The starting design was a 67-residue minibinder of two helices, directed against guanylate kinase, and it had no reliably predicted position on that target. All structures and binding effects described here were computed by assessing modelled interfaces, and none was measured.

Target sequence: MKLITIIGPSGAGKDTVALMLSAILGYEVLCSYTTRPMREGEVDGKEHHFVKECNVPKSEMLAYTRYGNYEYWTEKKQVDGAAIYVIDEKGLMELMERCPKAKIITVYVSAKPETLKKRGISEERTDRDQYRVQIDFNSYDYVIPNNRSIFHLWDFVAFVAKKIREQELGIPNHAVK

Starting binder sequence: MSKKEKLMEAFLKMFEIFQSVYRLIMKIARKSGDPKVKKEAKRLYRRLRKGFLKRLEEFEKKLDELF

Computed backbone of the complex, before any changes:
Amino acid sequence: MKLITIIGPSGAGKDTVALMLSAILGYEVLCSYTTRPMREGEVDGKEHHFVKECNVPKSEMLAYTRYGNYEYWTEKKQVDGAAIYVIDEKGLMELMERCPKAKIITVYVSAKPETLKKRGISEERTDRDQYRVQIDFNSYDYVIPNNRSIFHLWDFVAFVAKKIREQELGIPNHAVK
Amino acid sequence: MSKKEKLMEAFLKMFEIFQSVYRLIMKIARKSGDPKVKKEAKRLYRRLRKGFLKRLEEFEKKLDELF
Repeated sequence: MKLITIIGPSGAGKDTVALMLSAILGYEVLCSYTTRPMREGEVDGKEHHFVKECNVPKSEMLAYTRYGNYEYWTEKKQVDGAAIYVIDEKGLMELMERCPKAKIITVYVSAKPETLKKRGISEERTDRDQYRVQIDFNSYDYVIPNNRSIFHLWDFVAFVAKKIREQELGIPNHAVK
Repeated sequence: MSKKEKLMEAFLKMFEIFQSVYRLIMKIARKSGDPKVKKEAKRLYRRLRKGFLKRLEEFEKKLDELF
């Protein structure tokens, strides 16, 4: 299986990048399962797959997390060949351990603190982000800055999608030598 | 955010709708049990998505001319 993982701080635009990549590459964005009750206005299969309990062995999961009294997970069978997965750094490390045969492409979406503030991300969420597990920034396959307009973001995403498509087709990188 | 950027953002949200359409088409195709129906459903979706991407690129260029 092939997974395009989208990582980055809260409010960086990970969901937007996921939708853009999904449109260009034709891969679905994974929809996680949760034991959290569905809220008013939510739709089953859109925000999450809402279930009463987790009956899936961890060997069949891509990733698992617990937040408060509620469980969140994704399943290997949700992937039909390839998928896009918005995930945090801890989840990415777990995914690599659980699925060593999977082809994992890592895409980090960055934004400056001032940009996040303009987007209405609270200082509380920004402070919490500083306690996230850190992965060496140079180890991500792609980094997409999201500090300007949506057109600039689209141009970056389109370039990344092109590179991913070229690797799928075995097209050599001219700059290798 | 400019009117041009708001229109582009709204247009990009159509991709979420296309994913929902794909999930529905594939649910129906799997229920049929016929792998030929499943294969044709995937082909139809791929054509629709490709056409949408072409229109999106054309729309983006026209927005630059208008705004």

Each candidate was made from the best design so far, the incumbent, and compared with it. Substitutions always refer to the binder.

The first candidate combined Y22K and R23K in helix 1, where no contacts could be assigned to Tyr22 or Arg23. The takeaway for the pair was that predicted binding deteriorated, and the starting design was kept. The candidate also lacked a dependable pose, so no contact explained the loss, and neither lysine could be singled out.

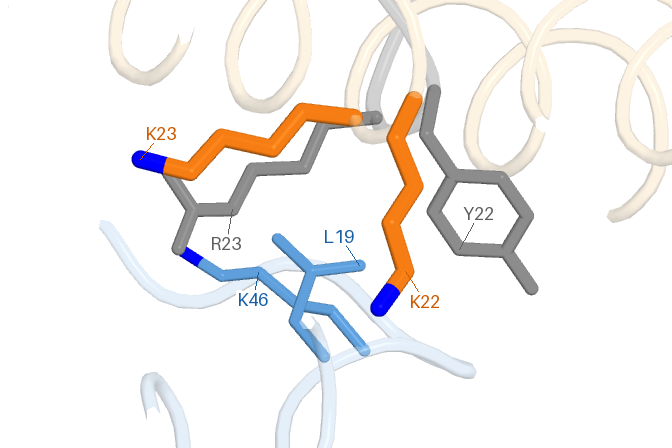
Y22K and R23K near target Leu19 and Lys46, with the old binder laid onto the new pose, old side chains in gray, new ones in orange and target residues in blue. In every panel, a dashed line is a polar contact in that particular model; the discussion ignores those that don't recur across predictions.

E5H replaced Glu5, near the start of helix 1, which likewise had no assignable partner. With E5H, the predicted affinity of the binder for the target fell, and the substitution was dropped. The binder's placement remained uncertain, leaving the cause unresolved.

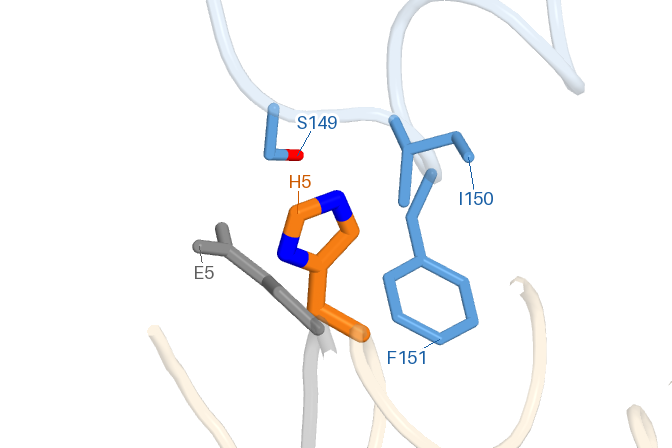
E5H with target Ser149, Ile150 and Phe151.

L63V shortened Leu63, near the end of helix 2, whose contacts were also undefined. Relative to the incumbent, L63V made the modelled interaction much stronger, and this candidate took its place. The binder now adopted a defined pose, with Val63 resting against target Phe151. The smaller, branched side chain may have fitted beside that ring where leucine could not, allowing the helices to settle onto the target.

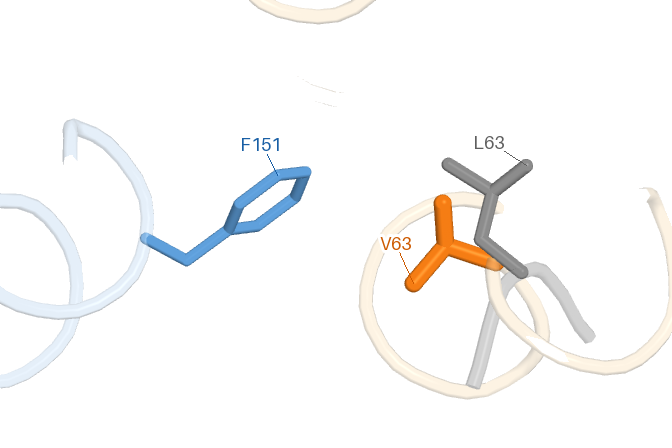
L63V with target Phe151.

E57V put a hydrophobic residue in place of Glu57, a helix 2 residue with no consistent target contact. This candidate registered as a large regression in predicted binding and was discarded. The defined pose disappeared. Valine favors helices less than glutamate does and is poorly suited to solvent exposure, either of which might have unsettled this part of the binder.

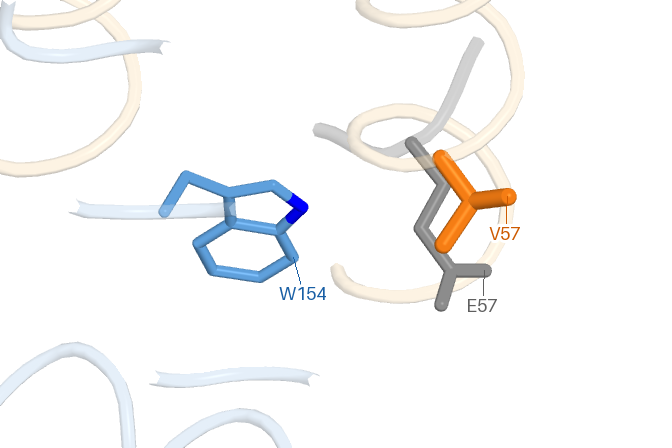
E57V with target Trp154.

L53N altered Leu53 in helix 2, which lay against target Ala23, Ile24 and Trp154. The result was that predicted binding deteriorated sharply, so leucine stayed. Once more the binder could not be placed with confidence. Leu53 had bridged nonpolar side chains from two target helices, and a shorter, polar amide was probably unable to fill that space or to satisfy its hydrogen bonds there.

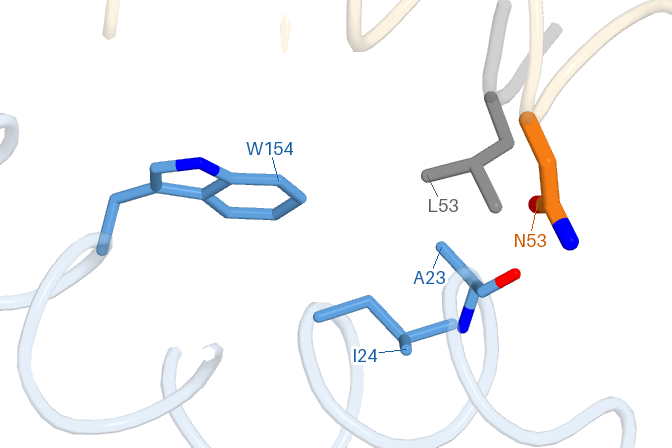
L53N with target Ala23, Ile24 and Trp154, the variant laid onto the earlier design's pose.

M8E introduced a charge at Met8 in helix 1, which touched target Ile150 and Phe151. With M8E, the computed affinity rose, and the candidate became the incumbent. Glu8 kept both contacts and also reached target Ser149, a loop residue just before the helix bearing Ile150. Its methylene groups plausibly preserved the packing, while its carboxylate suited the polar surroundings at the start of a helix.

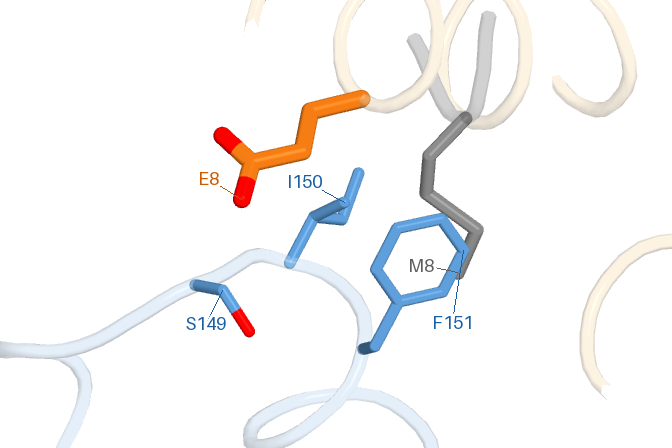
M8E with target Ser149, Ile150 and Phe151, the old binder laid onto the new pose.

E57N returned to Glu57, still without a steady partner on the target. Relative to the incumbent, it made the predicted interaction neither appreciably stronger nor weaker, and it was not retained. Asn57 formed a hydrogen bond to target Trp154, while binder Glu8 lost its contact with target Ser149, so gain and loss may have cancelled. Taken with E57V, this suggested that position 57 could give up its charge provided it stayed polar.

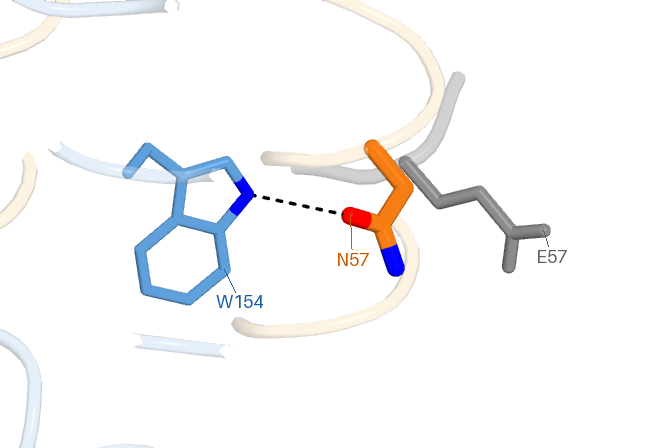
E57N with target Trp154.

Y22H exchanged Tyr22 in helix 1, which both leaned on target Glu28 and hydrogen-bonded to it. The candidate marked a large improvement in predicted binding and became the incumbent. His22 still lay against Glu28, though without the hydrogen bond. Elsewhere, binder Phe18 met target Ala23, binder Met26 met Glu28, and binder Arg23 donated a hydrogen bond to the backbone of target Lys46. The smaller ring probably let helix 1 seat more closely along its length, outweighing the lost bond.

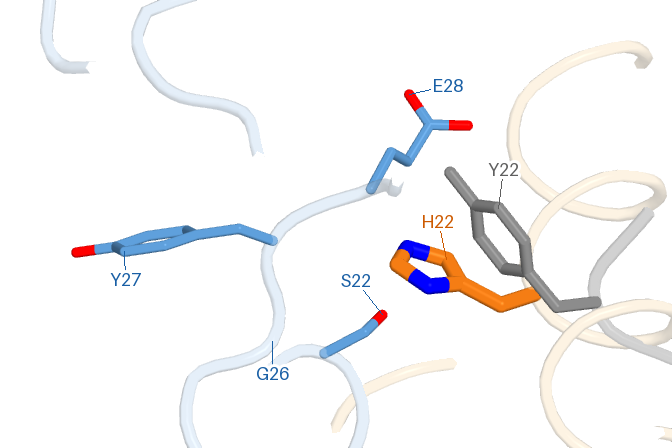
Y22H with target Ser22, Gly26, Tyr27 and Glu28.

K4F and F18L were made together in helix 1, where Lys4 had no persistent contact and Phe18 touched target Ala23. The upshot was that predicted binding improved, and both were carried forward. Phe4 lay against target Ser149 and Phe151, and Leu18 maintained the Ala23 contact. Binder Glu8 gained a hydrogen bond to the backbone of target Ile150, whereas binder Tyr45 parted from target Gly26. Added aromatic packing around Phe151 was a plausible cause, although neither substitution was tested alone.

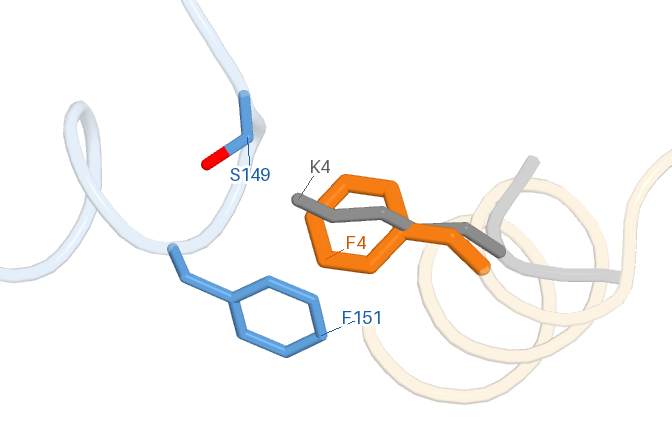
K4F with target Ser149 and Phe151.

R49Q neutralized Arg49 in helix 2, which hydrogen-bonded to the backbone of target Ala23 and Ile24, touched Ala23 and Gly26, and sat near the like-charged target Arg165. With R49Q, the expected affinity stayed about where it was, and arginine was kept. Gln49 preserved the backbone bonds and Ala23 packing without the charge conflict, but no longer reached Gly26. Binder Leu12, Arg23 and Phe52 also lost their respective contacts with target Thr16, Lys46 and Ala23, perhaps offsetting any electrostatic relief.

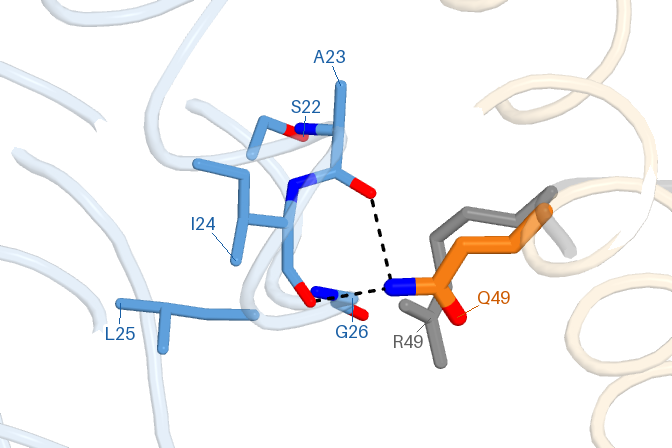
R49Q with target Ser22, Ala23, Ile24, Leu25 and Gly26.

R23V replaced binder Arg23, the helix 1 residue bonded to the backbone of target Lys46. Compared with the incumbent, which remained in place, the modelled interaction was neither clearly stronger nor weaker. Val23 gave up the bond and only grazed target Gly45. That hydrogen bond apparently contributed little, as is common when a flexible side chain competes with water for its partner.

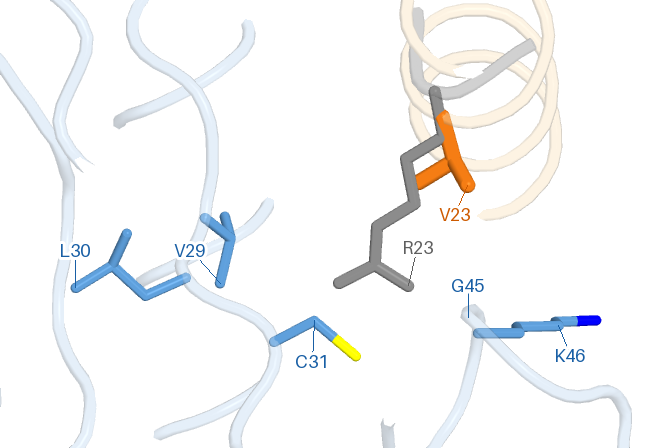
R23V with target Val29, Leu30, Cys31, Gly45 and Lys46.

F15Y and M26Y placed two tyrosines in helix 1. Phe15 had nestled among target Leu19, Met20, Ala23 and Trp154, and Met26 had rested on target Glu28. The pair amounted to a large regression in computed binding and was rejected. Both tyrosines kept their predecessors' partners, but in helix 2, Phe52 lost target Ala23 and Leu56 lost Trp154, which binder Glu60 now touched. Burying a hydroxyl in the nonpolar patch at position 15 may have been costly, though the bulk of Tyr26 could also have been responsible.

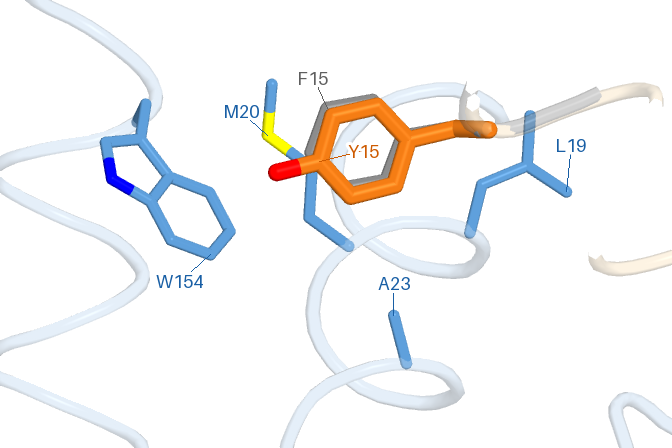
F15Y with target Leu19, Met20, Ala23 and Trp154.

E60D shortened Glu60 in helix 2, whose negative charge lay close to that of target Asp155. The finding was that predicted binding held steady, and the incumbent stood. Asp60 remained near Asp155, and binder Leu53 lost its contact with target Trp154. Exchanging one acid for another presumably left any repulsion in place.

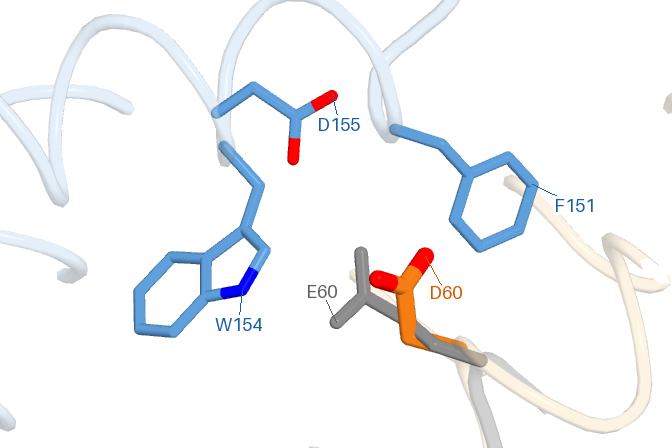
E60D with target Phe151, Trp154 and Asp155.

F15L removed the ring through which Phe15 engaged target Leu19, Met20, Ala23 and Trp154. With F15L, the predicted affinity remained essentially where it was, and phenylalanine was retained. Leu15 reached only Leu19 and Met20. Binder Leu12, Phe52 and Leu56 lost their packing against the target, while binder Glu60 came against target Phe151 and Trp154. A smaller hydrophobic residue thus seemed acceptable, possibly because the contacts redistributed.

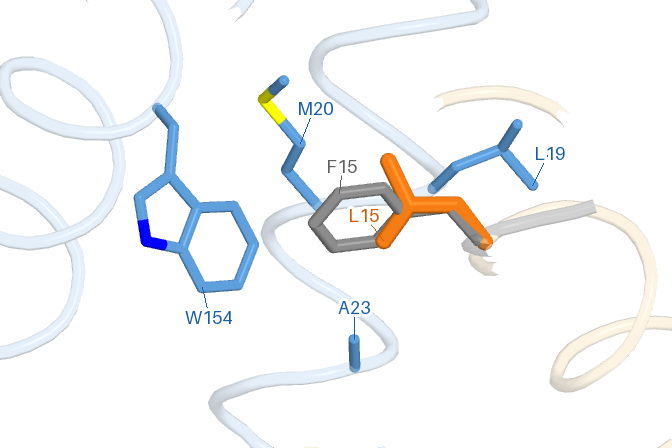
F15L with target Leu19, Met20, Ala23 and Trp154.

L7M lengthened Leu7 in helix 1, which just brushed target Phe151. Relative to the incumbent, it made the computed interaction no stronger or weaker to speak of, and it was set aside. Met7 made the same glancing contact, suggesting that extra reach had little value at this edge of the interface.

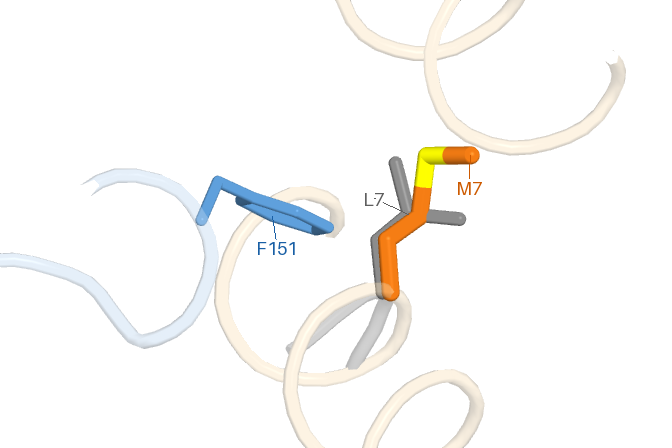
L7M with target Phe151.

L7V instead shortened the same leucine at the margin of target Phe151. This candidate represented no real change in predicted binding and was not adopted. Val7 made fuller contact with Phe151, but binder Leu53 slipped away from target Ile24, and the two effects may have balanced.

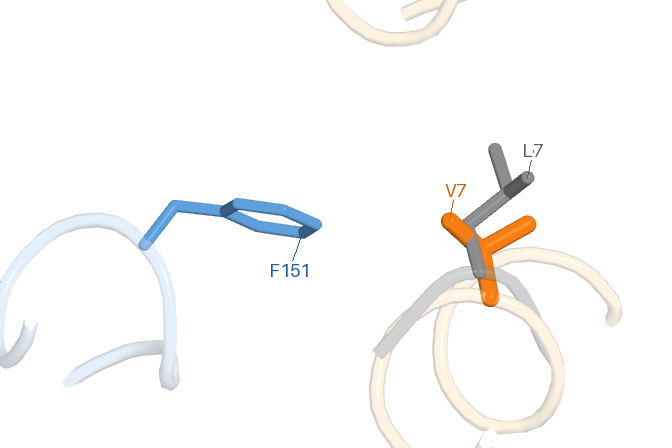
L7V with target Phe151.

F15L was then paired with L18F, exchanging the side chains of Phe15, which contacted target Leu19, Met20, Ala23 and Trp154, and Leu18, which contacted Ala23. The takeaway was that modelled binding held roughly steady, leaving the incumbent unchanged. Leu15 again touched only Leu19 and Met20, and Phe18 found no lasting partner, while binder Tyr45 regained target Gly26 and binder Glu60 met target Phe151. Since F15L alone had also been neutral, this hinted that the earlier paired gain owed more to Phe4 than to Leu18, although the backgrounds differed.

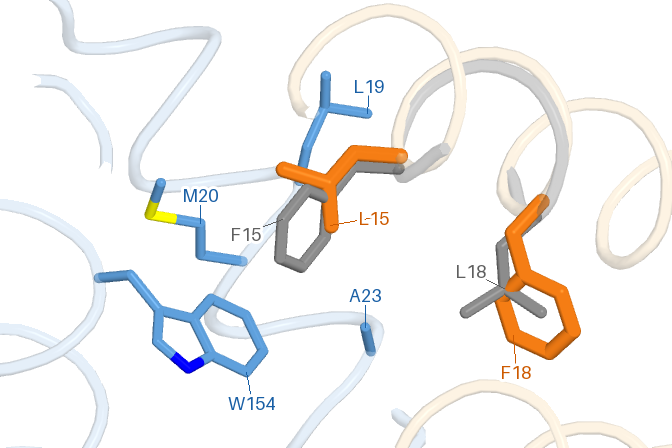
F15L and L18F with target Leu19, Met20, Ala23 and Trp154.

The best design overall carried K4F, M8E, F18L, Y22H and L63V. It was predicted to bind far better than the starting design, through a confidently modelled interface.

Final binder sequence: MSKFEKLEEAFLKMFEILQSVHRLIMKIARKSGDPKVKKEAKRLYRRLRKGFLKRLEEFEKKVDELF

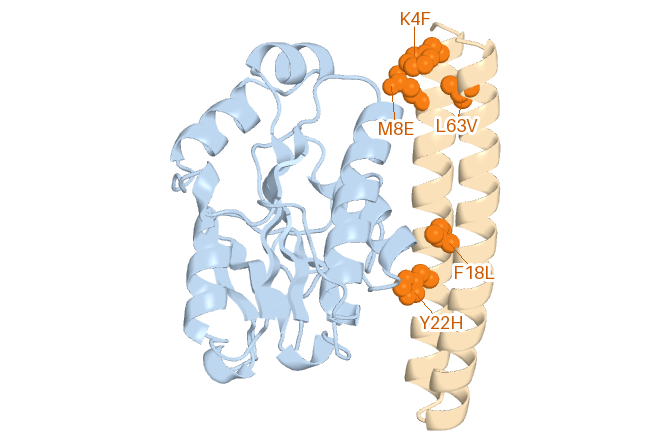
The whole final complex, with the target in pale blue, the binder in pale orange and the side chains that differ from the start as orange spheres.

Taken together, the predictions favored a binder that covered the nonpolar surface formed by target Leu19, Met20, Ala23, Ile24, Ile150, Phe151 and Trp154. Binder Phe4, Phe11, Leu12, Phe15 and Leu18 supplied that cover from helix 1, and Phe52, Leu53, Leu56, Phe59 and Val63 supplied it from helix 2. The clearest preferences were for a hydrophobic residue at position 53 and a compact one at 63, while position 15 accepted phenylalanine or leucine. Positions 11, 12, 52, 56 and 59 were never varied, so their roles rested on modelled contacts alone.

Around this core, the predictions favored glutamate at binder position 8, beside target Ser149 and the Ile150 backbone, and histidine over tyrosine at position 22, beside target Glu28. Either arginine or glutamine at position 49 could bond to the target backbone at Ala23 and Ile24. Salt bridges from binder Arg30 to target Glu28, and from binder Lys38 and Lys42 to target Asp80, completed the modelled interface but were not probed. The single substitutions at binder positions 7, 23 and 60 made little difference. The predictions disfavored E5H and the paired lysines at 22 and 23 in the starting design, and weighed most heavily against asparagine at 53, valine in place of a polar residue at 57, and tyrosines at 15 and 26 together.